# Designing a minibinder for a RES domain-containing protein

The target is a RES domain-containing protein from Gammaproteobacteria.

Target sequence: MLYAVEFLTNPRLRDEVGNIRLVPPEERIYGNGASWSMAAFTHLPVDGRGGCFNRDFGIYYCAADKVVAIAESSFHRARFLRESRIDRTTQEMRVIRAQLGPVILHDVRHLDGDAIYDPNDYREGQQLGYGLRDAKSYGVRYRSVRAKGECYGVMRPKALSDAIHWHYLRYHYDQGMIVEVESLDGSGRG

Starting binder: MTREEARRRVEEFFDSGGDYSREEREAVLADALRASGVQTNINPAELSDDDIRAYLKLYLWLLR

Backbone model:
């Protein structure tokens, strides 16, 4: 089971239609939970830095440990808020849990000293990502640079199934950092 | 095979203009995968010719 954390824009607008044409018909997934997984592939990153391994195509970023997923999303959310010159606010986040199928990944956790792990410059990681996409890879398994643990960049939707909204979090942002992570539904699921 | 040797074989593949047999293409990719340190279960025999070429481009970069 893999965890992704994404920012809520507005609960009433979460049904906004992405561009399905960005996903070839043979790569599309359907059924329960598919919209949670497909969103990463039907919405292009806005201009700017992009993701660790992508710039103008979709990747579903996730982690096996929810703590790692929170650390990764905290860093990126804080950077966005800092660059937007915001001093203090809260951000509501959605945790999604999904199943990764038995697909072939590229495990790059042991590429010591490689520039793909630069915490602030994604250009080398994006070159790897373009190469993997061109080769029709299901994705990459990599080491988190934000916490102790491993992350996944899933490049094809068919690798994902049974995605569910797990719960909501509230991130408390103060002067450049996420200083507190609050659970909004204490379901107690184990 | 060393990283330098594997990289050179990939370079030779691209310089050849496509004179390699299917089996030779598979072997070049298999050696590049092993020399790269990237852990993966890719079987070159199961890839299309286009996908083998795409992987060889990627691994030429990875082996730099």
């Amino acid at each position: 089971m893999l965890y992704a954390v994404e920012f809520l824009t507005n609960p009433r607008l979460r049904d906004e239609v992405g561009n399905i044409r960005l996903v070839p018909p043979e790569e599309r997934i359907y059924g329960n939970g598919a919209s949670w997984s497909m969103a990463a592939f039907t919405h292009l990153p806005v201009d700017g830095r992009g993701g660790c391994f992508n710039r103008d195509f979709g990747i579903y970023y996730c982690a096996a440990d929810k703590v790692v997923a929170i650390a990764e999303s905290s860093f990126h959310r804080a950077r966005f808020l800092r660059e937007s010159r915001i001093d203090r606010t809260t951000q509501e986040m959605r945790v999604i849990r999904a199943q990764l199928g038995p697909v072939i990944l590229h495990d790059v956790r042991h590429l010591d000293g490689d520039a793909i792990y630069d915490p602030n410059d994604y250009r080398e990681g994006q070159q790897l990502g373009y190469g993997l996409r061109d080769a029709k890879s299901y994705g990459v398994r990599y080491r988190s640079v934000r916490a102790k643990g491993e992350c996944y960049g899933v490049m094809r939707p068919k690798a994902l199934s049974d995605a569910i909204h797990w719960h909501y979090l509230r991130y408390h942002y103060d002067q450049g950092m996420i200083v507190e992570v609050e659970s909004l539904d204490g379901s107690g699921r184990g | 095979m060393t990283r330098e040797e594997a990289r050179r074989r990939v370079e030779e593949f691209f310089d050849s203009g496509g004179d390699y047999s299917r089996e030779e293409r598979e072997a070049v990719l298999a050696d590049a995968l092993r020399a790269s340190g990237v852990q993966t279960n890719i079987n070159p025999a199961e890839l299309s010719d286009d996908d083998i070429r795409a992987y060889l481009k990627l691994y030429l970069w990875l082996l730099r």

Every structure and binding effect here is inferred by computation rather than observed.

## The third helix and its neighbours

Round 1. Binder Ala54, in helix 3, rests against target Ala135. If we change alanine 54 to proline, does binding suffer?

Prediction: No, it improves, and this becomes the baseline, the design to build on. Proline keeps the contact and may stiffen the backbone. Binder Asn41 and Ile42 now reach target Ile104, and binder Tyr59 meets target His106, though binder Ile42 and Leu58 lose some packing.

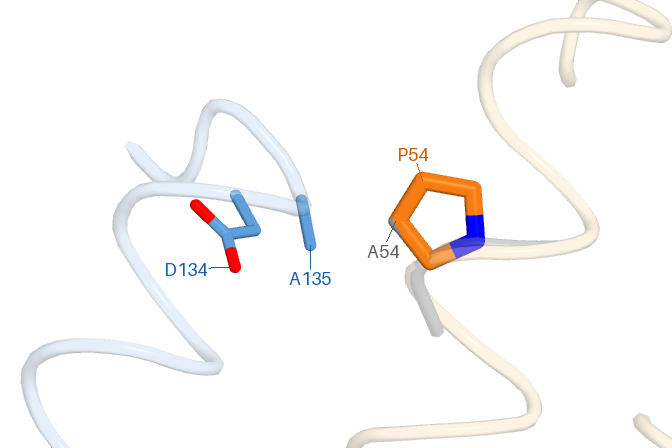
Alanine 54 to proline beside target Asp134 and Ala135, with the old side chain gray, the new orange and the target blue. Each close-up shows one of several predicted models, with close polar atoms joined by dashes; the description keeps to bonds found in a majority of the models.

Round 2. Binder Leu58 touches target Gly131, and Trp61 covers target Ile116, Glu124, Gln127 and Leu128. What would you expect from leucine 58 to asparagine with tryptophan 61 to lysine?

Prediction: Expect much weaker binding, with no reliable placement. Polar side chains probably suit this largely greasy patch poorly.

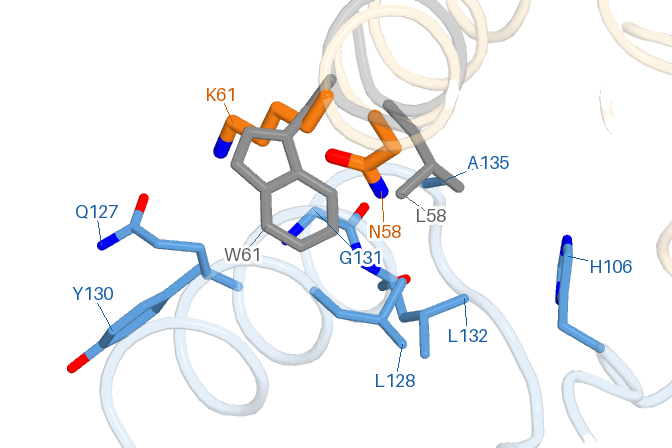
Both replacements, overlaid on the baseline pose, near target Gln127, Leu128 and Gly131.

Round 3. Binder Leu58 meets target Gly131, Tyr59 meets target His106, and Arg64 forms salt bridges with target Asp114 and Glu124. Would leucine 58 to isoleucine, tyrosine 59 to isoleucine and arginine 64 to tyrosine give a better binder?

Prediction: No, a far worse one that docks uncertainly. Lost charge pairing or helix-unfriendly branching could be responsible.

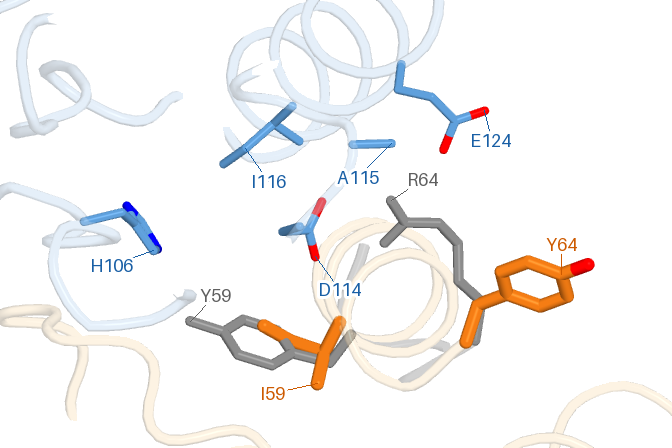
Tyrosine 59 to isoleucine and arginine 64 to tyrosine, overlaid on the baseline pose, near target His106, Asp114 and Glu124.

Round 4. Binder Tyr55 lies against target His106 and Ala135, and Leu58 against target Gly131. Does binding suffer with tyrosine 55 to valine and leucine 58 to isoleucine?

Prediction: Yes, severely, and no convincing complex emerges. Both newcomers branch next to the backbone, which may strain the helix.

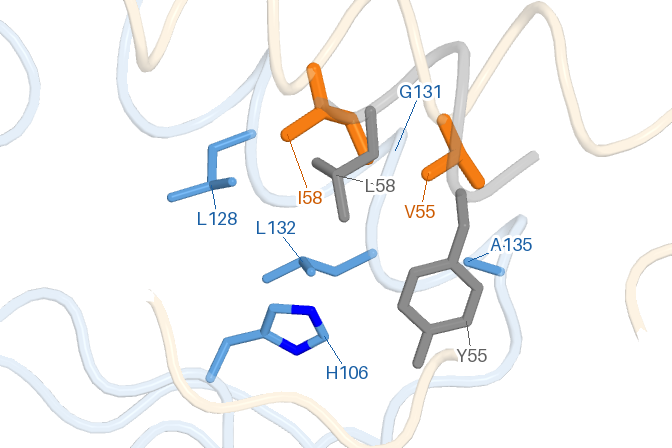
Tyrosine 55 to valine and leucine 58 to isoleucine near target His106, Gly131 and Ala135.

Round 5. Binder Tyr55 again touches target His106 and Ala135, while Leu62 touches target Leu128. What would you expect from tyrosine 55 to methionine with leucine 62 to tryptophan?

Prediction: Expect far weaker binding and an uncertain pose. Tryptophan may be too bulky here, though methionine could share the blame.

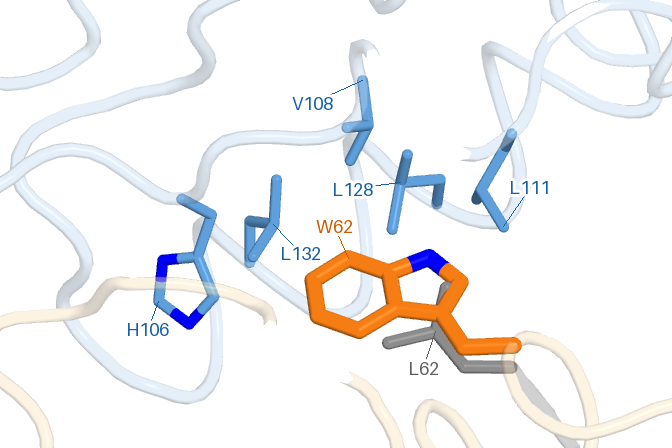
Leucine 62 to tryptophan near target Leu111, Leu128 and Leu132.

Round 6. Binder Ser36, in helix 2, grazes target Leu111, and Pro54 meets target Ala135. Would serine 36 to glycine and proline 54 to alanine make a better binder?

Prediction: No, a much worse one, without a dependable pose. The starting design docks with alanine, so glycine's flexibility may add to the cost of losing proline.

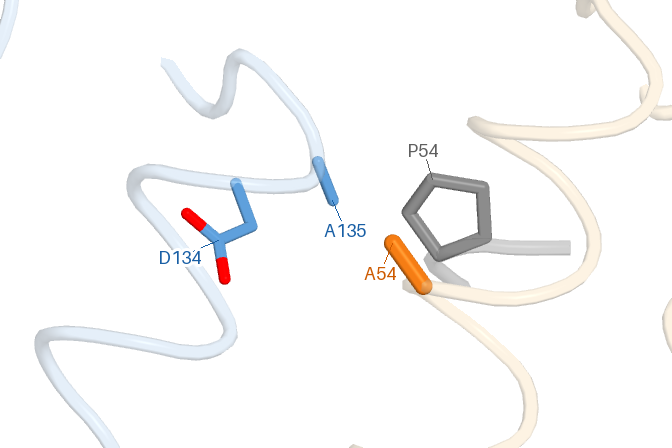
Proline 54 to alanine beside target Asp134 and Ala135.

## The binding loop, third helix and C-terminus

Round 7. In the binder's loop, Val38 touches target His106 and Val108, and Asn41 touches target Ile104. Binder Arg64 pairs with target Asp114 and Glu124. Does binding suffer with valine 38 to isoleucine, asparagine 41 to leucine and arginine 64 to isoleucine?

Prediction: Yes, greatly, leaving the docking unresolved. Greasy side chains cannot form salt bridges, which is one plausible cause.

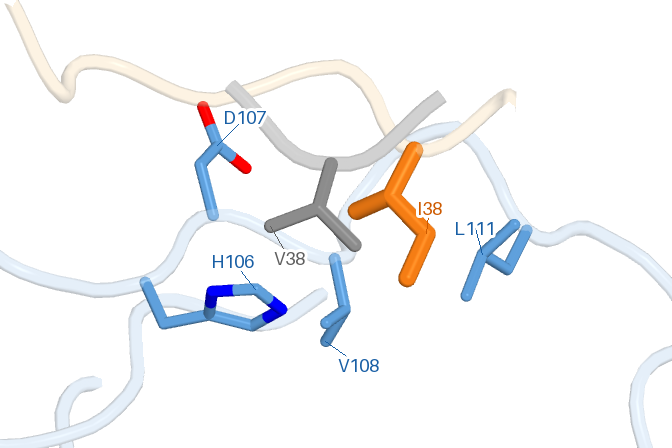
Valine 38 to isoleucine near target His106, Val108 and Leu111.

Round 8. Binder Asn41 leans on target Ile104, and Arg64 holds the same target acids. What would you expect from asparagine 41 to threonine with arginine 64 to alanine?

Prediction: Expect much weaker binding, again without a trustworthy pose. Position 41 stays polar this time, so suspicion of the missing arginine grows.

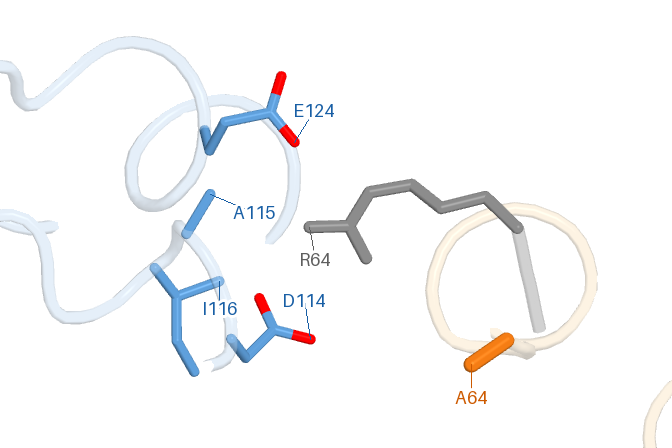
Arginine 64 to alanine, overlaid on the baseline pose, near target Asp114 and Glu124.

Round 9. Binder Ile42 touches target Ile104, and Tyr55 touches target His106 and Ala135. Would isoleucine 42 to leucine and tyrosine 55 to glutamine give a better binder?

Prediction: Yes, and it becomes the baseline. Leucine keeps its contact, glutamine hydrogen-bonds to the backbone of target Ala135, and binder Leu58 regains target Leu132. Valine and methionine could not offer that bond, which may explain the gain, although leucine may contribute.

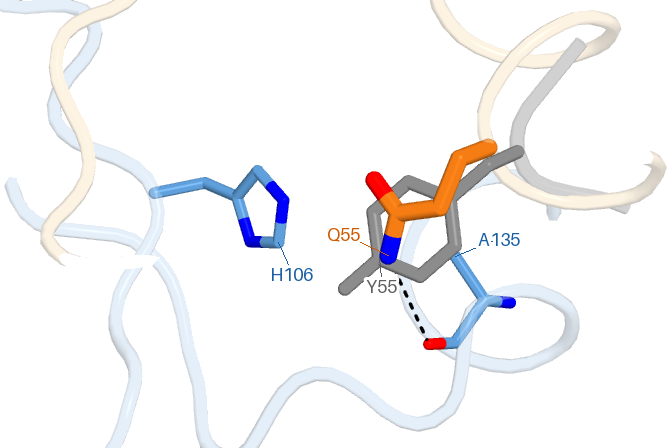
Tyrosine 55 to glutamine beside target His106 and Ala135.

Round 10. Binder Trp61 spans target Ile116, Glu124, Gln127 and Leu128, beside Arg64's salt bridges. Does binding suffer with tryptophan 61 to tyrosine and arginine 64 to alanine?

Prediction: Yes, badly, and the placement becomes unreliable. A smaller ring and a lost charge probably loosen the same end of the interface.

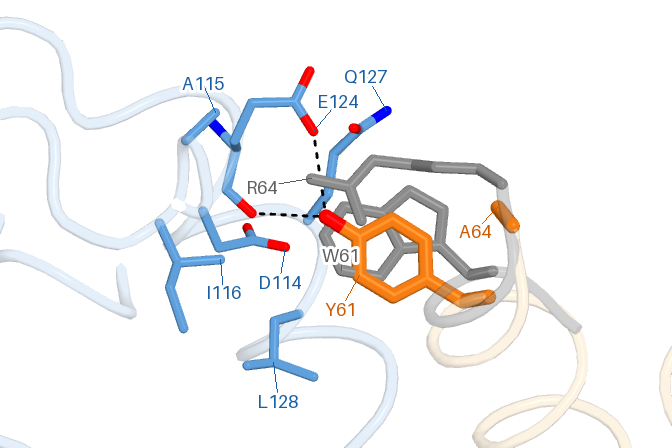
Tryptophan 61 to tyrosine and arginine 64 to alanine near target Asp114, Glu124 and Leu128.

Round 11. Binder Arg64 bridges target Asp114 and Glu124. What would you expect from arginine 64 to leucine alone?

Prediction: Expect far weaker binding, with no credible pose. This isolates the arginine: its positive charge appears to anchor the binder, and its loss could account for earlier setbacks.

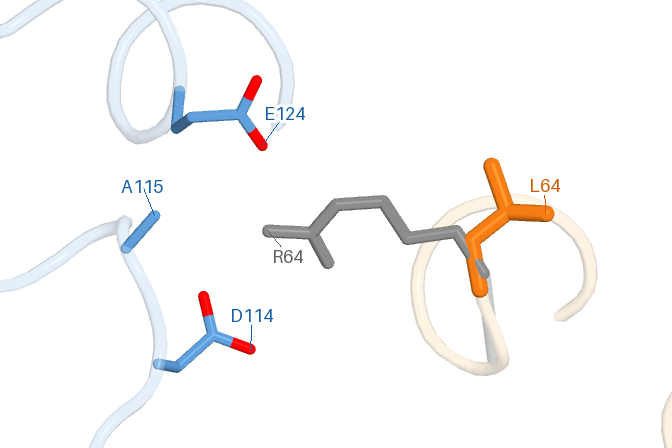
Arginine 64 to leucine, overlaid on the baseline pose, near target Asp114 and Glu124.

Round 12. Binder Tyr59 contacts target His106, and Arg64 the two target acids. Would tyrosine 59 to phenylalanine and arginine 64 to aspartate make a better binder?

Prediction: No, a far worse one that finds no settled position. Aspartate likely repels the acids, obscuring any effect of removing tyrosine's hydroxyl.

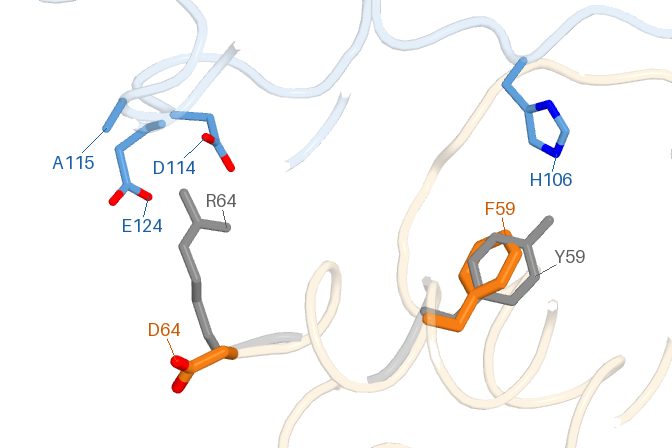
Both replacements, overlaid on the baseline pose, near target His106, Asp114 and Glu124.

Round 13. Binder Asn41 and Gln55 hydrogen-bond to the target backbone at Val103 and Ala135 respectively, while Trp61 covers the patch around target Leu128. Does binding suffer with asparagine 41 to serine, glutamine 55 to histidine and tryptophan 61 to methionine?

Prediction: Yes, heavily, and the docking is doubtful. Altered hydrogen-bond geometry or the missing ring could each explain it.

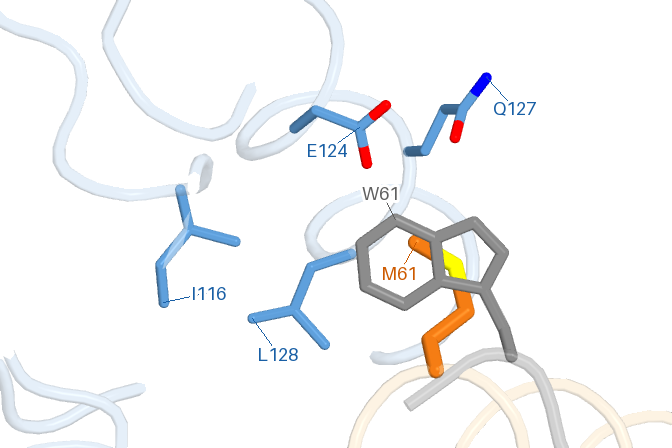
Tryptophan 61 to methionine near target Ile116, Glu124, Gln127 and Leu128.

## The scaffold helices and the contact face

Round 14. Binder Glu12, in helix 1, makes no lasting target contact, and Leu62 touches target Leu128. What would you expect from glutamate 12 to alanine with leucine 62 to isoleucine?

Prediction: Expect stronger binding, and a new baseline. Isoleucine keeps its contact, so branching is tolerable here, and binder Val38 gains target Leu111. Alanine stays clear of the target. The contacts do not settle which replacement helps.

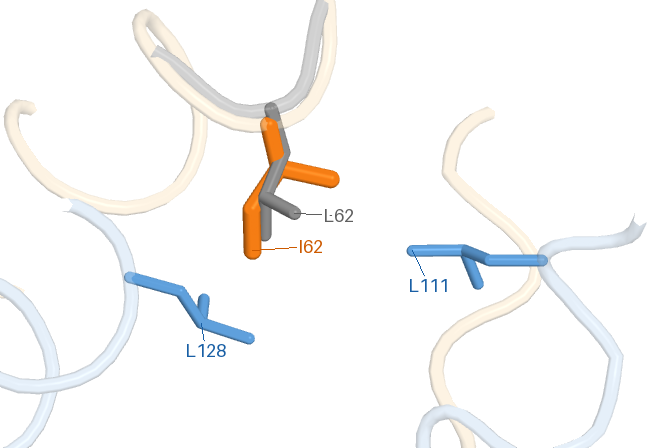
Leucine 62 to isoleucine near target Leu111 and Leu128.

Round 15. Binder Gly37 brushes target Asp107, His110 and Leu111, Leu42 meets target Ile104, and Arg64 keeps its salt bridges. Would glycine 37 to lysine, leucine 42 to isoleucine and arginine 64 to tryptophan give a better binder?

Prediction: No, a much worse one, with no clear pose. Losing the arginine is probably enough, though the loop may also need glycine's flexibility.

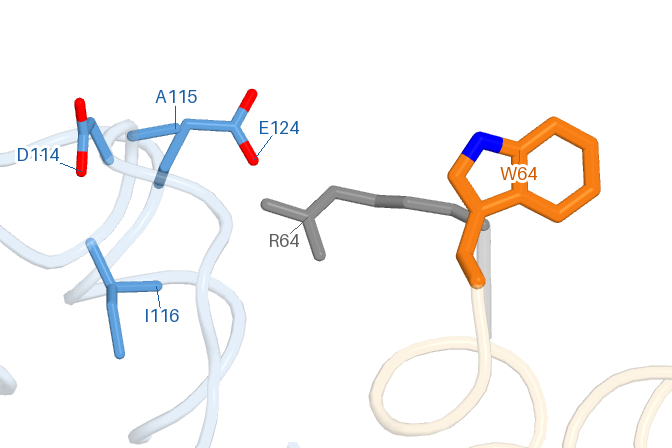
Arginine 64 to tryptophan near target Asp114, Ile116 and Glu124.

Round 16. Binder Val38 touches target His106 and Leu111, and Pro54 touches target Ala135. Does binding suffer with valine 38 to isoleucine and proline 54 to leucine?

Prediction: Yes, sharply, although the binder still docks. Isoleucine trades target Leu111 for Val108 and His110, leucine adds target Lys136, and binder Gln55 stops packing against target Ala135. The extra contacts evidently do not compensate, perhaps because proline's rigidity is gone.

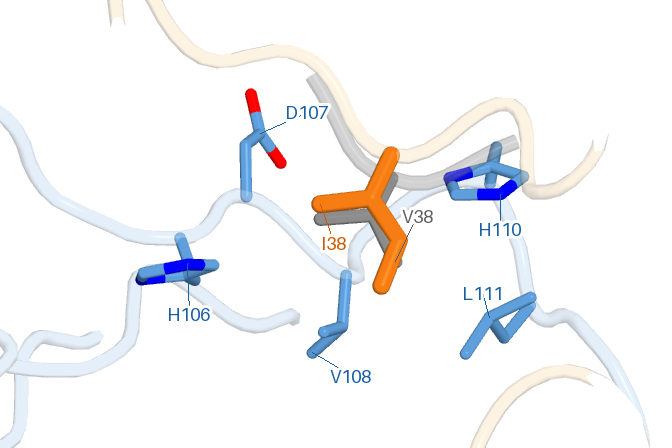
Valine 38 to isoleucine near target His106, Val108, His110 and Leu111.

Round 17. Binder Arg22 and Val28, in helix 2, have no persistent target contacts. Binder Gln39 touches target Asp107 and His110, bonding backbone to backbone with Asp107. What would you expect from arginine 22 to glutamine, valine 28 to leucine and glutamine 39 to arginine?

Prediction: Expect stronger binding, making this the baseline. Arginine keeps those contacts and adds a hydrogen bond to target His110. Binder Asn41 bonds to the target backbone at Val103 and Leu105, and binder Tyr59 to target His106. These bonds plausibly help, though the helix 2 replacements could act indirectly.

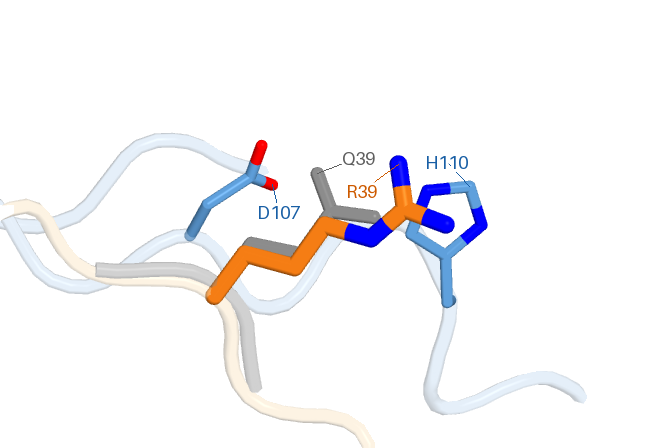
Glutamine 39 to arginine beside target Asp107 and His110.

Round 18. Binder Arg39 engages target Asp107 and His110, and Trp61 covers target Ile116, Glu124, Gln127 and Leu128. Would arginine 39 to valine and tryptophan 61 to tyrosine make a better binder?

Prediction: No, a far worse one, though it docks. Valine keeps the backbone bond but loses target His110. Tyrosine hydrogen-bonds to target Glu124 but misses Ile116, and binder Tyr59 leaves target His106. The new bonds apparently cannot repay these losses.

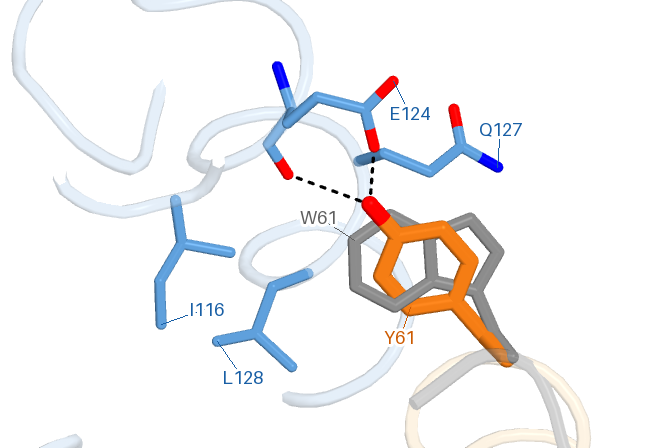
Tryptophan 61 to tyrosine near target Ile116, Glu124, Gln127 and Leu128.

## What the target wants

The best design comes from round 17 and retains the replacements from rounds 1, 9 and 14. It has a confidently modelled interface and is predicted to bind far better than the start.

Final binder: MTREEARRRVEAFFDSGGDYSQEEREALLADALRASGVRTNLNPAELSDDDIRPQLKLYLWILR

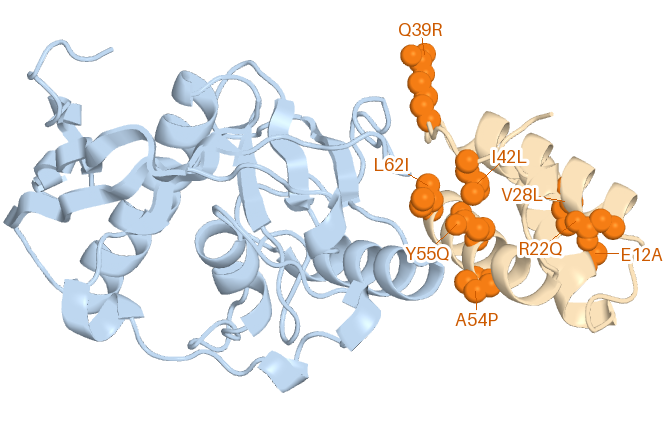
The final complex, with the target pale blue, the binder pale orange and side chains that differ from the start as orange spheres.

The predictions favor a binder loop, residues 38 to 42, that hydrogen-bonds along the target backbone at Val103, Leu105 and Asp107. Within it, Arg39 reaches target His110, while Val38 and Leu42 pack against target His106 and Ile104.

In helix 3, they favor rigid Pro54 against target Ala135 and the hydrogen-bonding Gln55 and Tyr59 at target His106. Binder Leu58, Trp61 and Ile62 supply hydrophobic cover around target Leu128 and Leu132. At the C-terminus, Arg64 offers a positive charge to target Asp114 and Glu124.

Above all, the predictions warn against a neutral or acidic residue at binder position 64. They also discourage replacing Pro54, Leu58 or Trp61, or enlarging position 62, though most of that evidence comes from combined replacements.